User: The target is the N-terminal domain of an RsbU-type phosphoserine phosphatase from Actinomycetes: MTTQDDAARDYRAAFLRFLGRHEEVARHAGYELGRAALAADLSLLTLVRVHHDVLIEVLRDTPADEVSAVAGAASDFLLEVLASYDMVQRALREDG

The starting nanobody is: QVQLVESGGGLVQAGASLRLSCAASGSFVINFMITLGWYRQAPGKQRELVAAINAGNGNTNYADSVKGRFTISRDRAKNMVYLQMNSLKPEDTAVYYCNFRLSYKGVTFDSWGQGTQVTVSS

Co-folded model of the target and the binder:
């Protein structure tokens, strides 16, 4: 219970930070969140739900001329978060 | 972390002008959440706001002690923020820091440059 709430809070903070400054350091924070969630055995669908909830919140406040850039950055961040899962899946296939 | 690099500091006589520059790395995606600013800290004093500009709408804010003398501006294309300091006084002597602040609904992140010394001799 509190582990999912902590993950949602951490995700939101890192995501907002990335949206404000689309940089290598902020991108790495997304990767670390994915790695931590995988280590905690959190569902991939849980992370994606948190992502979408935060994105909807932000888009409601986003000026129309920034919406496309926000959506693109949000996609970039989600890919960084999911990179840990992708690396694990590739490792499993290569062992097989 | 945003990397912020200040330049333009130095030693000048009272009444002179200086222009401080701050280069920010990366692209700003959501400008309405971002405030760029200059703070300064003199020996034995707390860091104080000098000037700030909202990256989205361009609204500015100045400390009373610098109004009419200092101007903050931004070059969006180059990711630069500037502080034009005119009519400098000895009391403007301080280390000047560039600041990037992201703030949105309970989340705040600050990034700071290394600082550039401005010394105004009488």
């Amino acid at each position: 219970m509190t582990t999912q709430d902590d993950a949602a809070r951490d995700y939101r903070a890192a995501f907002l930070r990335f949206l404000g400054r689309h940089e290598e350091v902020a991108r790495h924070a997304g990767y670390e969140l994915g790695r931590a969630a995988l280590a905690a055995d959190l569902s991939l669908l849980t992370l994606v739900r948190v992502h979408h909830d935060v994105l909807i919140e932000v888009l409601r406040d986003t000026p129309a001329d920034e919406v496309s850039a926000v959506a693109g950055a949000a996609s970039d961040f989600l890919l960084e978060v999911l990179a840990s899962y992708d690396m694990v899946q590739r490792a499993l296939r290569e062992d097989g | 972390q945003v990397q912020l690099v200040e330049s333009g500091g130095g030693l000048v006589q009272a009444g002179a002008s200086l222009r401080l520059s701050c280069a920010a790395s990366g692209s700003f995606v959501i400008n309405f959440m971002i405030t760029l600013g200059w703070y300064r800290q003199a020996p034995g004093k707390q860091r104080e706001l000098v000037a700030a500009i909202n990256a989205g709408n361009g609204n500015t804010n100045y400390a009373d002690s610098v109004k009419g003398r200092f101007t903050i501006s931004r070059d969006r294309a180059k990711n630069m923020v500037y502080l034009q300091m005119n009519s400098l006084k000895p009391e403007d002597t301080a280390v000047y820091y560039c600041n990037f602040r992201l703030s949105y609904k309970g989340v705040t992140f600050d990034s700071w440059g290394q600082g550039t010394q401005v010394t105004v001799s009488s």

Where does it sit?

Model: It covers the target's helical stretches around R12 to R21 and E57 to V70, including loop residues H22, E23, T62 and P63, mainly with CDR1 and CDR3. Numbering is sequential along each chain, with no antibody scheme. Every structure and binding outcome here comes from computation, and none from measurement.

User: Binder G26 in CDR1 grazes target E23, and F100 in CDR3 rests on R21. How does G26R with F100W fare against the starting baseline?

Model: It is predicted to fare about equally, so the baseline stays. The arginine forms a salt bridge with E23, while the tryptophan finds no lasting contact. Gain and loss may cancel.

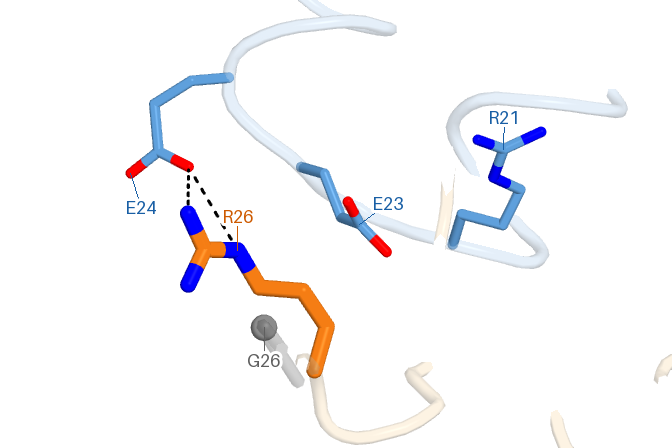
G26R near target R21, E23 and E24, with the old side chain gray, the new one orange and target residues blue. These views use one predicted model apiece and draw its polar contacts as dashes; the text follows the consensus of the predictions, so the two can differ.

User: Binder S27 brushes target R21 and H22, I30 lies against L19 and V70, and Y104 contacts L16, E57, V58 and D61. Predict the consequence of S27V, I30L and Y104F.

Model: Much weaker predicted engagement. No reliable pose emerges, and blame cannot be assigned to any one substitution.

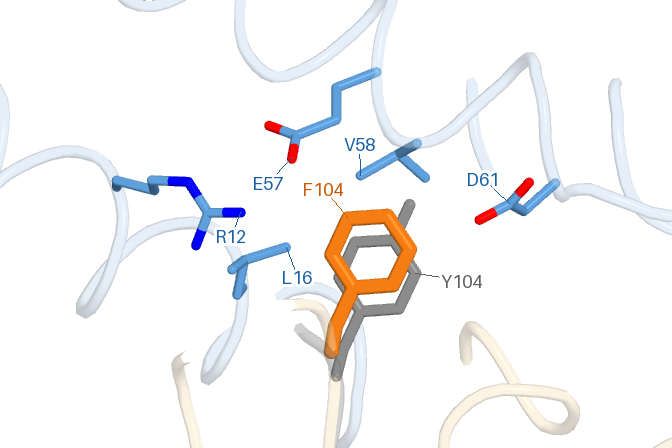
Y104F with target R12, L16, E57, V58 and D61.

User: Binder I34 rests on target G20. Should I expect I34T, with S27H and F100G near R21, to leave binding intact?

Model: Expect a large change for the worse, with no dependable pose. Removing hydrophobic bulk could matter, but these substitutions are not separated.

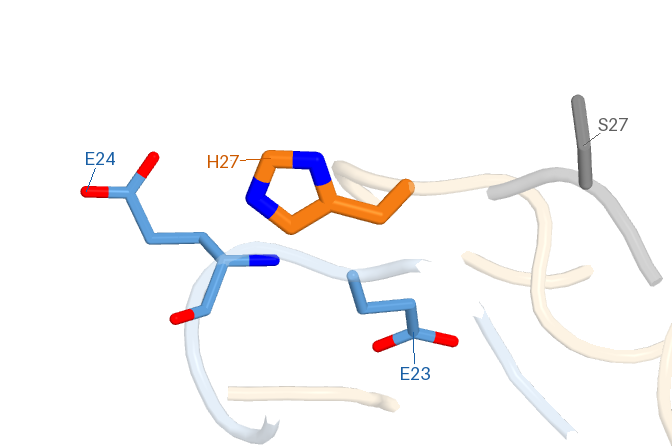
S27H near target E23 and E24, with the variant laid onto the earlier pose.

User: Binder F28 only skims target G20. How does F28Y look alongside G26S near E23 and Y104R beside L16 and V58?

Model: Poor: predicted binding deteriorates sharply, and the placement is uncertain. Arginine may suit those hydrophobic residues badly, though its effect is not isolated.

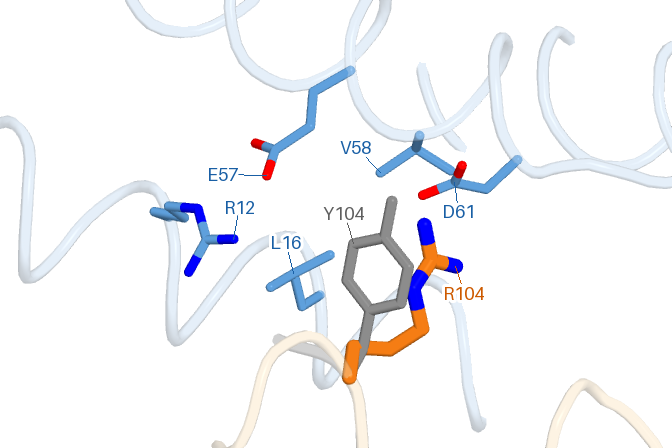
Y104R with target L16, E57, V58 and D61, the variant laid onto the earlier pose.

User: Binder V29 touches target H22, A69 and A73, I30 has a backbone hydrogen bond with L19, and I34 sits on G20. How does V29T, I30L and I34N compare?

Model: It fares far better in the predictions and becomes the baseline. T29 pairs backbone to backbone with target R21, L30 packs against R21, and N34 hydrogen-bonds to R21 and the G20 backbone. Binder N31 now bonds to the L19 backbone. CDR1 seems to satisfy the exposed polar groups at this helix end better, with credit belonging to the set.

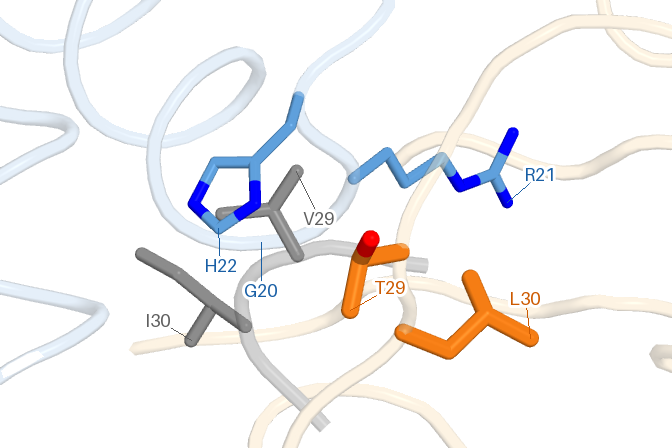
V29T and I30L near target G20, R21 and H22, with the old binder laid onto the new pose.

User: Binder S27 now lightly touches target H22 and E23. What would S27R do to engagement?

Model: Probably weaken it, according to the model. The arginine lands near the target's own R27, and binder N34 loses its bond to R21. Repulsion between like charges is a plausible cause.

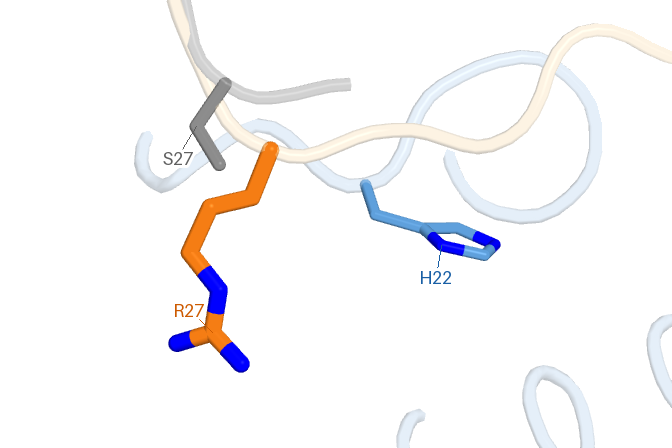
S27R beside target H22.

User: Binder F32 lies across target D61, T62, P63 and E66, and Y104 still contacts L16, E57, V58 and D61. Would F32R with Y104L change binding?

Model: It is predicted to change greatly for the worse, leaving no trustworthy pose. Both positions lose aromatic rings that may be needed to cover this surface, but either loss could be responsible.

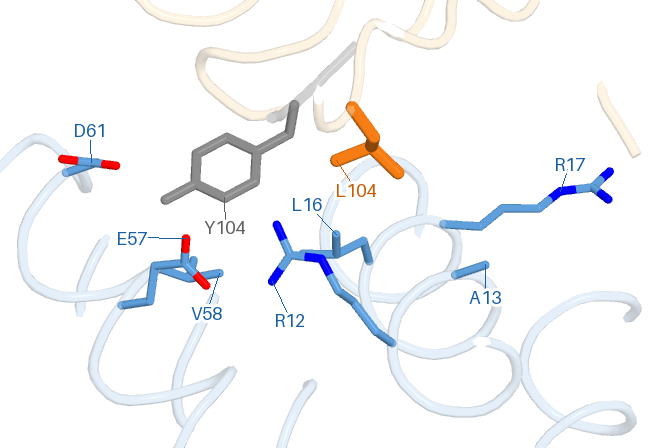
Y104L with target L16, E57, V58 and D61, the variant laid onto the earlier pose.

User: Binder M33 touches target V58, N34 bonds to G20 and R21, and F32 covers T62 and P63. How do F32Y, M33F and N34Q look?

Model: Very poor, with computed binding far lower and the pose unresolved. Enlarging neighboring side chains together may crowd CDR1, although no single culprit is identified.

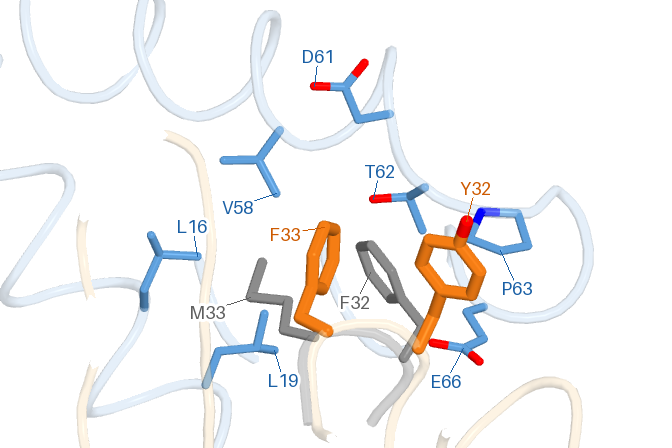
F32Y and M33F with target L16, L19, V58, D61, T62, P63 and E66.

User: Binder Y104 hydrogen-bonds to target D61 and the E57 backbone. How does Y104F fare alone?

Model: It is predicted to fare better and becomes the baseline. Those bonds disappear, but the ring keeps its packing on L16, E57, V58 and D61. Binder F109 gains contact with A13, while K105 loses its E57 salt bridge. The ring apparently matters more than the hydroxyl, whose bonds may not repay the cost of shedding water. The earlier failure containing Y104F involved other substitutions and a different CDR1.

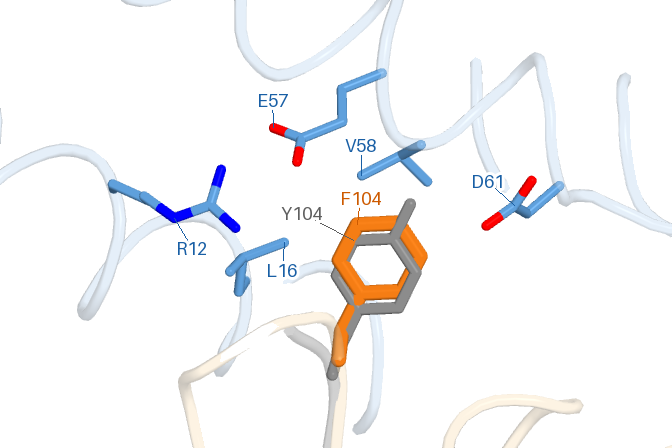
Y104F among target R12, L16, E57, V58 and D61.

User: Binder F100 bonds to target R21 through its backbone. Predict the consequence of F100N.

Model: The prediction is much weaker engagement. The asparagine holds no stable contact, and binder T29 and L30 also lose R21. A large ring here may brace the loops, which fits the candidate with tryptophan holding level and the one with glycine failing.

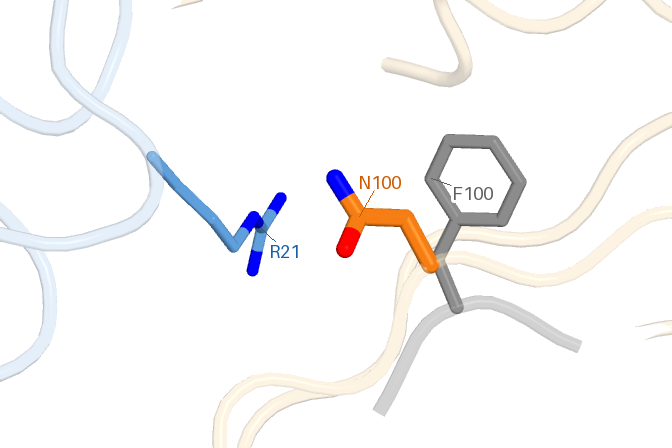
F100N beside target R21.

User: Binder L30 packs against target R21. K105 touches E57, salt-bridges D61 and bonds to R12 through its backbone. Should L30I with K105R leave binding intact?

Model: Expect a change for the worse. The isoleucine still touches R21, and the arginine adds a salt bridge with E57, so the contacts do not explain the decline.

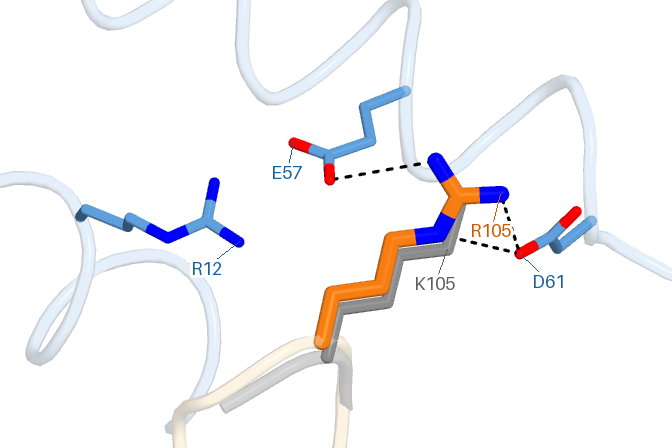
K105R with target R12, E57 and D61.

User: Binder S111 in CDR3 hydrogen-bonds to target R21. How does S111N look?

Model: Unremarkable, with predicted binding about unchanged, so S111 stays. Asparagine keeps the bond, suggesting that either small polar side chain serves.

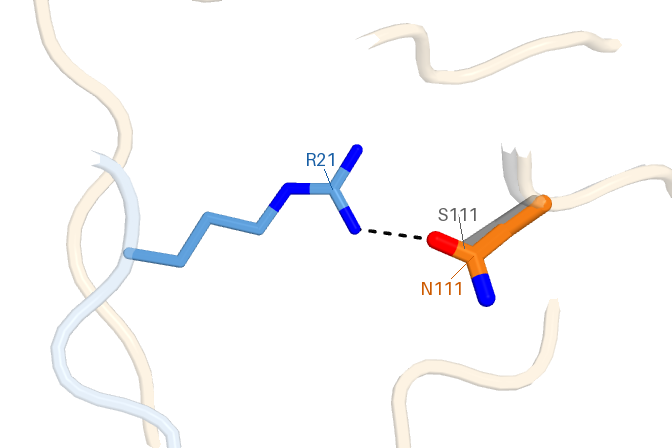
S111N beside target R21.

User: Binder L102 in CDR3 nestles against target R17, G20 and R21. How does L102Y compare with the baseline?

Model: It fares worse in the model. The tyrosine bonds to the L16 backbone and touches L19 and G20, but the pose shifts, and binder T29 and L30 let go of R21. The ring is probably too large for the space over G20.

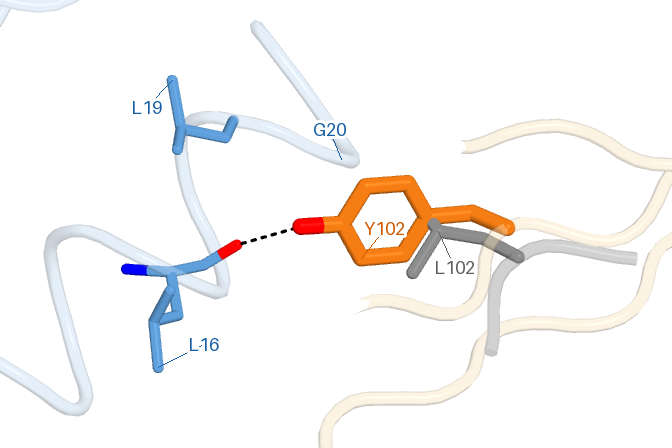
L102Y with target L16, L19 and G20, the old binder laid onto the new pose.

User: Binder A55 in CDR2 has no regular target contact, while L30 rests on R21. What follows from L30I with A55G?

Model: Much weaker engagement is predicted. Neither new residue holds the target, binder T29 loses its R21 bond, and N31 loses G20. Isoleucine's branching near the backbone may disturb CDR1, though the glycine could contribute too.

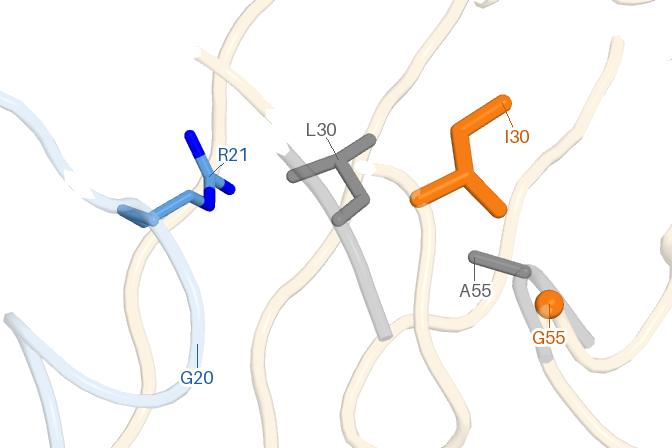
L30I and A55G, with target G20 and R21.

User: Would L30W, at that same R21 contact, change binding?

Model: Yes, greatly for the worse in the predictions. Tryptophan makes no sustained contact. Binder F28 takes over the backbone pairing with R21 from T29, and N31 again loses G20. The bulk seems to push CDR1 out of register.

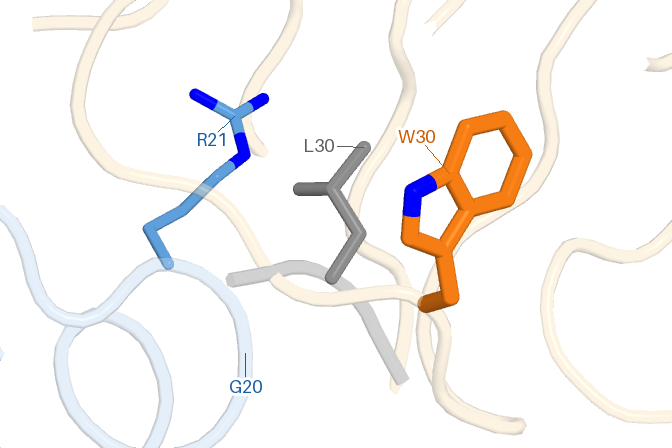
L30W near target G20 and R21.

User: Binder F32 spans target D61, T62, P63 and E66, and V107 in CDR3 touches L16. How do F32Y and V107Y look?

Model: Promising: predicted binding improves, and both are kept. Y32 retains its packing and adds hydrogen bonds to T62 and the V58 backbone. Y107 spreads over A13, L16 and R17 and bonds to the A13 backbone. Each seems to combine surface coverage with a satisfied hydroxyl, though their shares are unknown. F32Y by itself therefore seems an unlikely explanation for the earlier failure with M33F and N34Q.

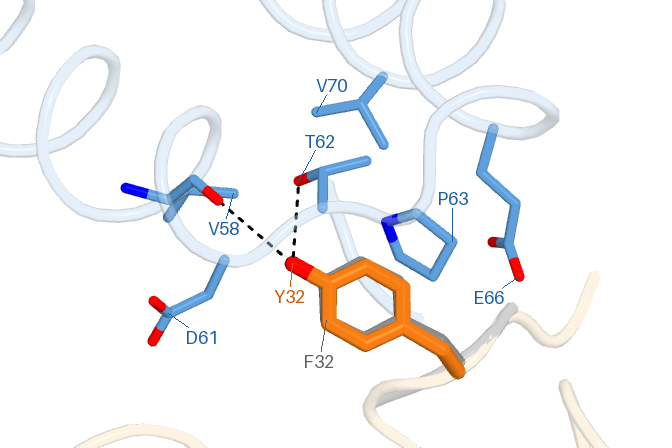
F32Y with target V58, D61, T62, P63, E66 and V70.

User: Which design is best overall?

Model: That last candidate, carrying V29T, I30L, F32Y, I34N, Y104F and V107Y. It is predicted to bind far better than the start, with a confidently modelled interface.

Its sequence is: QVQLVESGGGLVQAGASLRLSCAASGSFTLNYMNTLGWYRQAPGKQRELVAAINAGNGNTNYADSVKGRFTISRDRAKNMVYLQMNSLKPEDTAVYYCNFRLSFKGYTFDSWGQGTQVTVSS

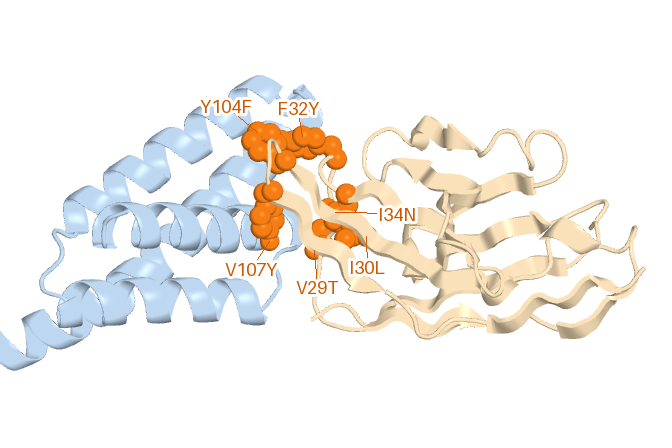
The final complex, with the target pale blue, the binder pale orange and side chains differing from the start as orange spheres.

User: What does this target want from a binder?

Model: The predictions favor a close fit around target L19, G20 and R21. Binder T29, N31 and N34 supply hydrogen bonds there, leucines at 30 and 102 pack against R21, and a small polar residue at 111 bonds to it. A large aromatic at 100 appears to support this arrangement.

They also favor rings on the adjoining surface: phenylalanine at binder 104 over target L16 and V58, with K105 pairing with D61, and tyrosines at 32 and 107, where hydroxyls find partners.

They disfavor arginine at binder 27, bulky rings at 30 or 102, and a small side chain at 100. Isoleucine at 30 and non-aromatic residues at 32 or 104 also look unfavorable, though that evidence comes only from combined substitutions.